# Shaping an antibody Fv against amicyanin

A histidine stands out at this site on Nocardia amicyanin, paired with a leucine between two prolines in a loop. Our binder is an antibody Fv, numbered sequentially along each chain. All structures and binding outcomes here are predictions from modeled complexes, not measurements.

Target: MKFSPATLTVKTGDTVTWKFADRVPHAVQGIGDAAMGINSPIFTKGEWSYTFPVAGTYRYLCPLHPDMRGTVTVQ

Starting design: VH: QVQLVQSGAEVKKPGSSVKVSCKASGGTSDTDIIHWVRQAPGQGLEWMGGILISADYTDYNQRFKGRVTITADESTSTAYMELSSLRSEDTAVYYCARTNFYTRGGYIFDYWGQGTLVTVSS VL: DIVMTQTPLSLSVTPGQPASISCRSSQSFDGDDGYVRLHWYLQKPGQSPQLLIYFVSNRDSGVPDRFSGSGSGTDFTLKISRVEAEDVGVYYCMQNRFKQRTFGQGTKLEIK

## The heavy-chain and light-chain CDRs

The first mutant combines heavy-chain Y57L in CDR-H2 with light-chain R37W+R97Q in CDR-L1 and CDR-L3. The starting design has no reliable pose, so we cannot say what its residues touch. The bottom line is poorer predicted binding. The mutant's placement is also uncertain, so contacts offer no explanation.

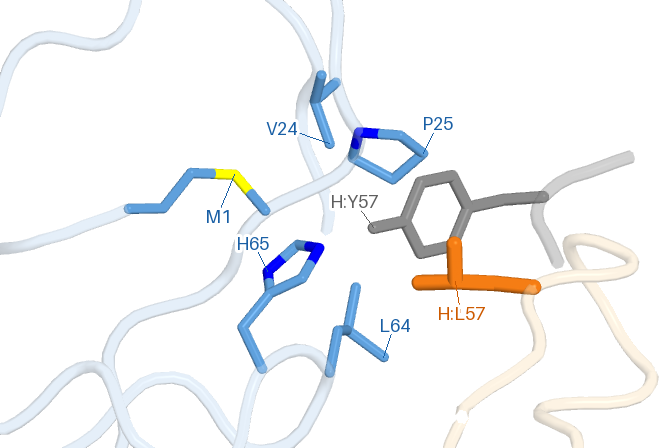
Heavy-chain Y57L is shown with the old side chain gray, the new one orange, and target M1, V24, P25, L64 and H65 blue. These views use one predicted model apiece and draw its polar contacts as dashes; the text counts only contacts that most of the models share.

Next, heavy-chain L52Y+Y107L and light-chain K99Y add aromatic rings to CDR-H2 and CDR-L3 and remove one from CDR-H3. If these go ahead, the starting design is expected to remain the better binder. No dependable pose emerges to show why.

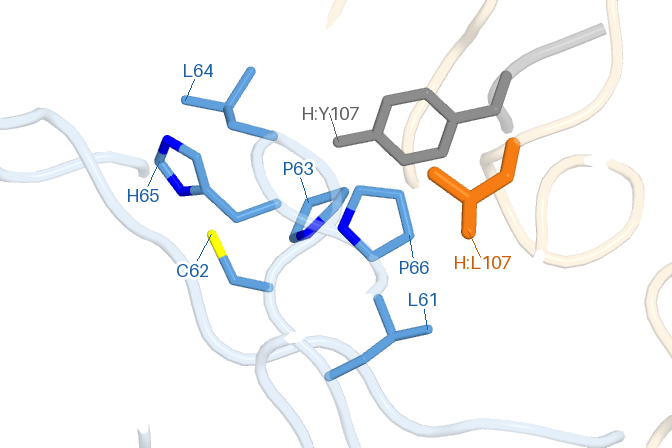
Heavy-chain Y107L appears with target L61 through P66.

Heavy-chain Y57L returns with light-chain R97N+R101L, which removes two positive charges from CDR-L3. What this does is reduce predicted binding. The docking stays unresolved, and no single mutation can be blamed.

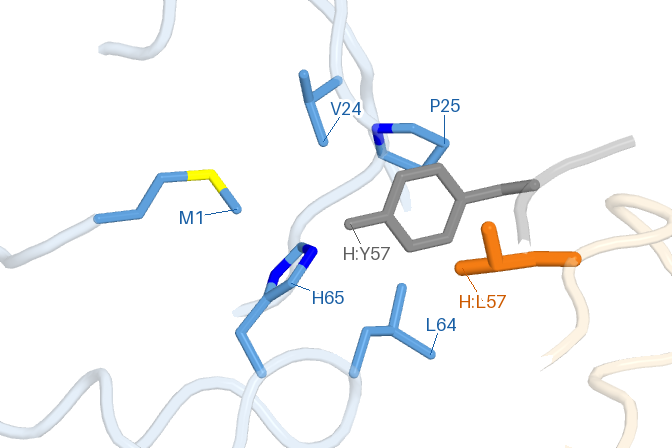
Heavy-chain Y57L is drawn with target M1, V24, P25, L64 and H65.

Heavy-chain Y107I alone exchanges a CDR-H3 phenol for a branched hydrocarbon. The bottom line is predicted binding about unchanged. There is still no trustworthy pose, and we keep the starting design.

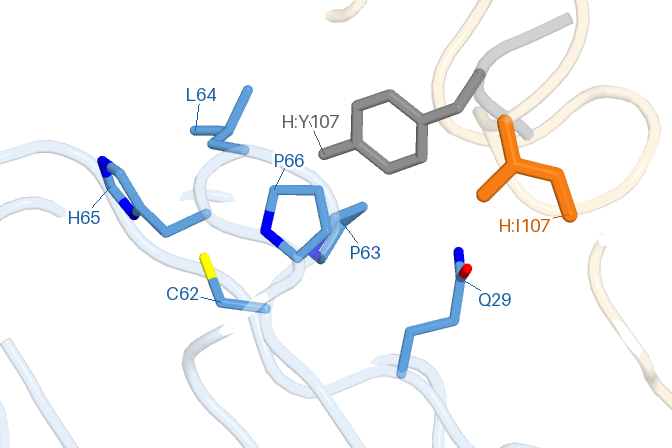
Heavy-chain Y107I appears with target Q29 and C62 through P66.

Heavy-chain F101W enlarges a CDR-H3 ring, while light-chain D32Q+D33Y removes two CDR-L1 acids. If we make these changes, the starting design remains the better predicted binder. Either bulk or charge could matter, but without a pose we cannot tell.

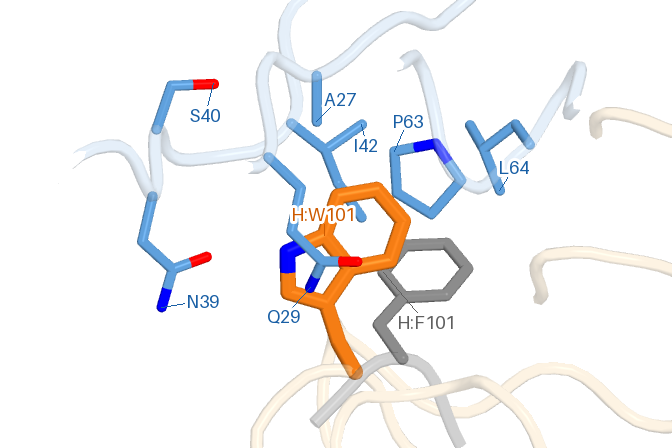
Heavy-chain F101W is shown with target residues including Q29, I42, P63 and L64.

Heavy-chain Y57S and light-chain D33I+Y35R remove two tyrosines and make CDR-L1 more positive. Their effect is to reduce modeled binding. The complex is too uncertain to supply a reason.

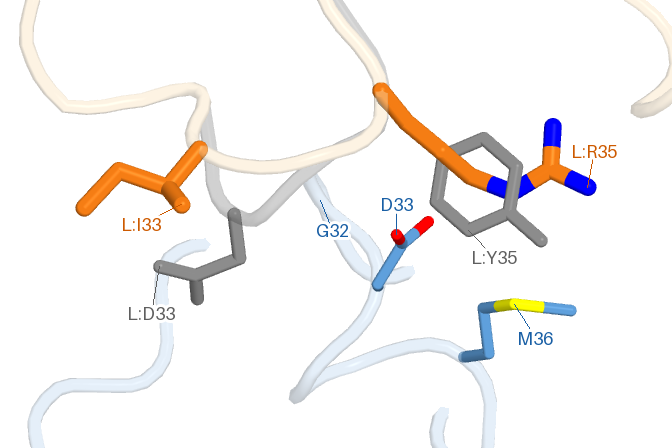
Light-chain D33I+Y35R appears with target G32, D33 and M36, the old binder laid onto the new pose.

Heavy-chain I33G+L52I removes a CDR-H1 side chain and shifts a branch point in CDR-H2, alongside light-chain K99H. The prediction comes down to poorer binding. Glycine may loosen its loop, though no reliable structure supports that guess.

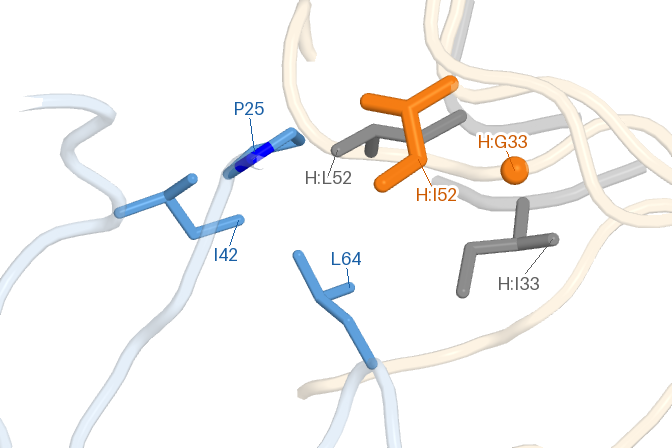
Heavy-chain I33G+L52I is drawn with target P25, I42 and L64.

Heavy-chain T31L+A55L adds hydrophobic bulk to CDR-H1 and CDR-H2, together with light-chain K99Y. If these go ahead, the starting design is roughly matched in predicted binding. The pose remains unsettled, and the mutations are not kept.

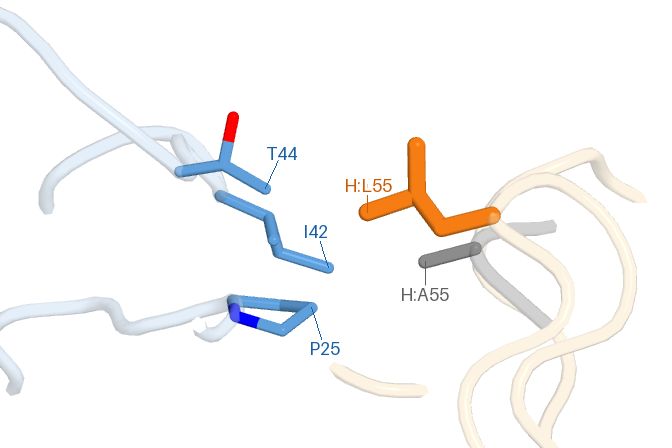
Heavy-chain A55L appears with target P25, I42 and T44.

Now take heavy-chain T31L by itself, trading a small polar side chain for a greasy one. What it does, basically, is leave predicted binding as it was. No contacts can be assigned, and it is set aside.

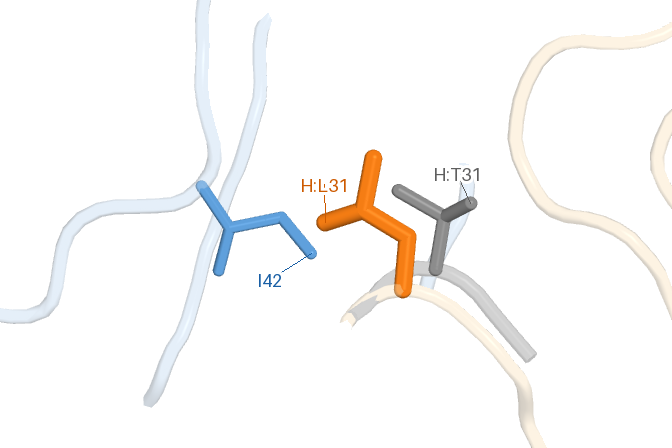
Heavy-chain T31L is shown with target I42.

Heavy-chain Y107H puts a smaller, more polar ring into CDR-H3. The bottom line is improved predicted binding, making this the best design so far. A credible pose appears, with heavy-chain H107 resting against target L61. Since isoleucine brings no gain here, removing tyrosine seems insufficient in this background, and the imidazole's shape or polarity probably helps.

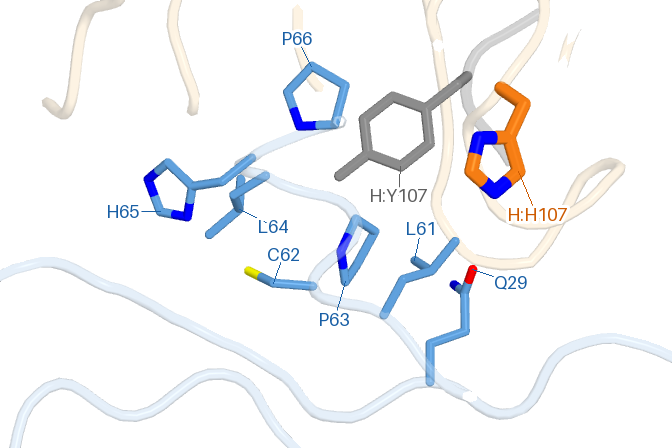
Heavy-chain Y107H appears with target Q29 and L61 through P66.

## Around target I42 and R69

With heavy-chain H107 carried forward, consider heavy-chain F101I and light-chain R37Y+R97L. Heavy-chain F101 lies against target I42, P63 and L64. Light-chain R37 grazes target L61, and light-chain R97 leans on target R69 despite their like charges. If these mutations go ahead, the best design so far remains by far the better predicted binder. The pose becomes unreliable, so any relief of repulsion apparently fails to offset what is lost.

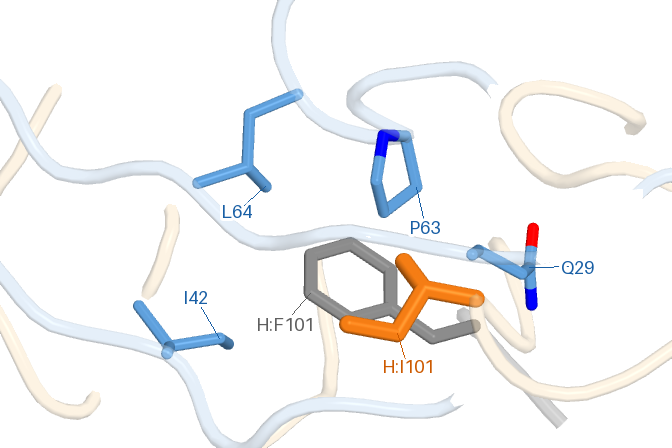
Heavy-chain F101I is drawn with target Q29, I42, P63 and L64.

The next mutant is heavy-chain A55F+F101I with light-chain V36T. Heavy-chain A55 touches target P25, heavy-chain F101 covers target I42, P63 and L64, and light-chain V36 in CDR-L1 has no consistent partner. What this set does is boost predicted binding greatly, and all three mutations are kept.

Heavy-chain F55 now spans target P25, I42 and T44. Heavy-chain I101 retains target I42 and P63 and makes a backbone hydrogen bond to target Q29, which heavy-chain G105 gives up. Heavy-chain Y102 gains packing with target N39 and a hydrogen bond to the target S40 backbone. The light-chain G31 backbone bonds to target R69, while light-chain T36 still lacks steady contact. Broader hydrophobic coverage and a reseated CDR-H3 plausibly explain the gain, though no mutation is isolated.

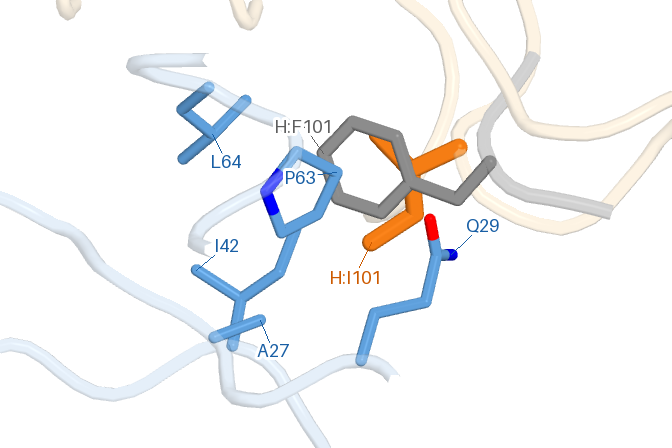
Heavy-chain F101I appears with target A27, Q29, I42, P63 and L64.

On this new background come heavy-chain T31I+L52Q and light-chain D32S. Heavy-chain T31 touches target I42, heavy-chain L52 nestles among target P25, I42 and L64, and light-chain D32 forms a salt bridge with target R69. The bottom line is much poorer predicted binding. No dependable pose survives. A polar amide in a hydrophobic patch and the loss of a charge pair are both plausible causes.

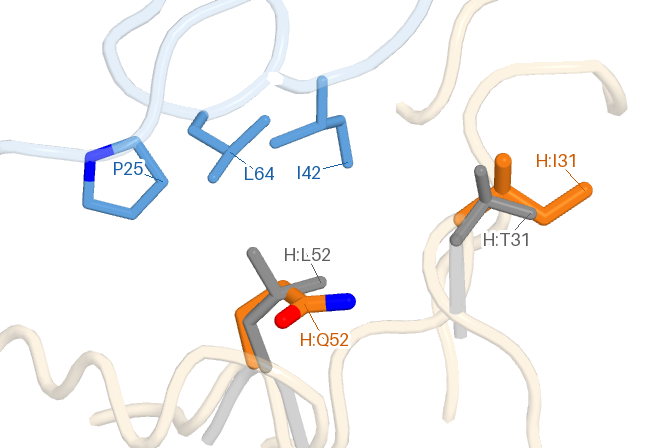
Heavy-chain T31I+L52Q is shown with target P25, I42 and L64.

Now consider heavy-chain T31S with light-chain G31D+N96D. Beforehand, heavy-chain T31 meets target I42, the light-chain G31 backbone bonds to target R69, and light-chain N96 in CDR-L3 skims target P66. If these go ahead, the best design so far is outperformed in predicted binding, so we carry them forward.

Light-chain D31 forms a salt bridge with target R59, while heavy-chain S31 and light-chain D96 only brush target I42 and P66, respectively. Target L64 gains heavy-chain I101 and H107 as neighbors and loses heavy-chain I33. Heavy-chain Y102 adds a hydrogen bond to the target I42 backbone. The new charge pair is an attractive explanation, but the credit belongs to the set.

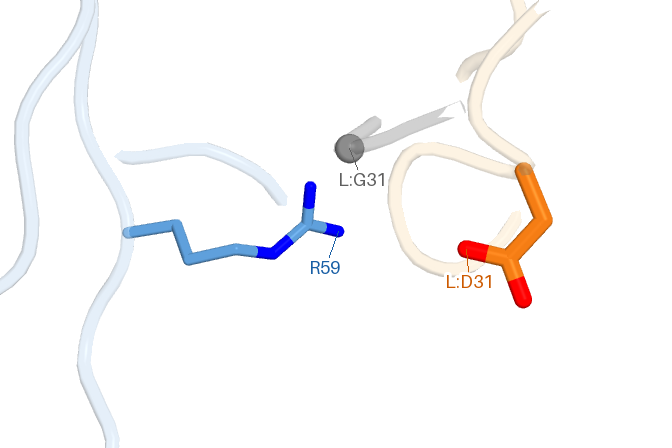
Light-chain G31D appears with target R59, the old binder laid onto the new pose.

## Along the target H65 loop

Heavy-chain D30E+Y57I comes with light-chain K99N. Heavy-chain D30 in CDR-H1 hardly reaches target I42, and light-chain K99 lies against target D67. Heavy-chain Y57 contacts target V24, P25 and H65, hydrogen bonding to the histidine. What the mutations do is sharply reduce predicted binding. The placement becomes uncertain. Isoleucine offers neither tyrosine's flat ring nor its hydroxyl, which may matter, as may the lost lysine beside a target acid.

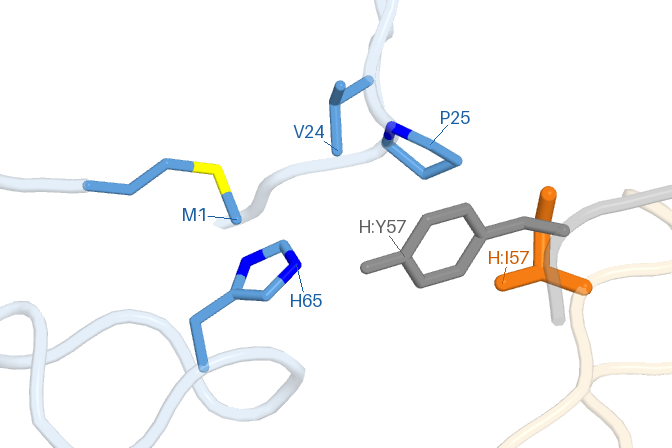
Heavy-chain Y57I is drawn with target M1, V24, P25 and H65.

Light-chain R97T alone replaces the arginine pressed against the similarly charged target R69. The bottom line is far poorer predicted binding. Threonine only grazes target P66, D67 and R69. Light-chain D30 loses its salt bridge to target R69, and heavy-chain I101 and H107 lose their packing with target L64. The long arginine appears to support the wider interface, outweighing any repulsion.

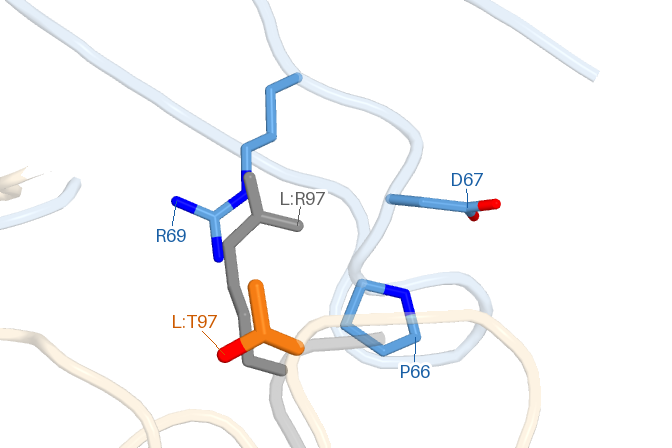
Light-chain R97T appears with target P66, D67 and R69.

Heavy-chain F55L+G105R+H107G alters CDR-H2 and CDR-H3. In that chain, F55 covers target P25, I42 and T44, G105 brushes target Q29, and H107 touches target L64 and P66 while hydrogen bonding to the target P63 backbone. If these go ahead, the best design so far is about matched in predicted binding, so it stays.

Heavy-chain L55 keeps only target P25, heavy-chain R105 and G107 make no lasting contact, and heavy-chain Y102 releases target N39 and S40. However, heavy-chain R104 now meets target Q29 and hydrogen bonds to the target G30 backbone, which may compensate.

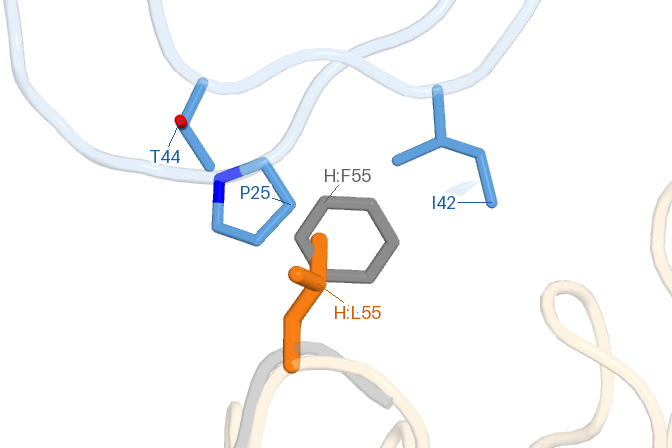
Heavy-chain F55L is shown with target P25, I42 and T44.

## The whole interface

The best design overall carries heavy-chain T31S+A55F+F101I+Y107H and light-chain G31D+V36T+N96D. It has a confidently modeled interface and is predicted to bind far better than the start.

Final design: VH: QVQLVQSGAEVKKPGSSVKVSCKASGGTSDSDIIHWVRQAPGQGLEWMGGILISFDYTDYNQRFKGRVTITADESTSTAYMELSSLRSEDTAVYYCARTNIYTRGGHIFDYWGQGTLVTVSS VL: DIVMTQTPLSLSVTPGQPASISCRSSQSFDDDDGYTRLHWYLQKPGQSPQLLIYFVSNRDSGVPDRFSGSGSGTDFTLKISRVEAEDVGVYYCMQDRFKQRTFGQGTKLEIK

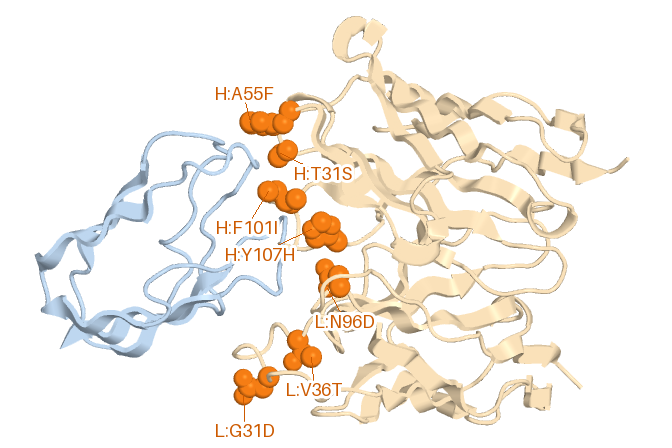
The final complex shows the target in pale blue and the binder in pale orange, with side chains that differ from the start as orange spheres.

The predictions favor hydrophobic cover over target P25, I42, P63 and L64, supplied by heavy-chain L52, F55 and I101. Around it they favor rings that also hydrogen bond: heavy-chain Y57 to target H65, heavy-chain Y102 and H107 to the target backbone, and light-chain Y35 to target D33. Heavy-chain H107 is the only isolated gain, yet both it and heavy-chain F55 can be replaced in one combination at little predicted cost.

Opposite target R59 and R69, the models favor aspartates at light-chain positions 30 through 33. They also favor keeping light-chain R97 and, less certainly, light-chain K99 beside target D67. Avoid shortening light-chain R97 merely because it faces a like charge. On the weaker evidence of combined mutations, also avoid making heavy-chain L52 polar, removing the ring of heavy-chain Y57, or neutralizing the CDR-L1 acids.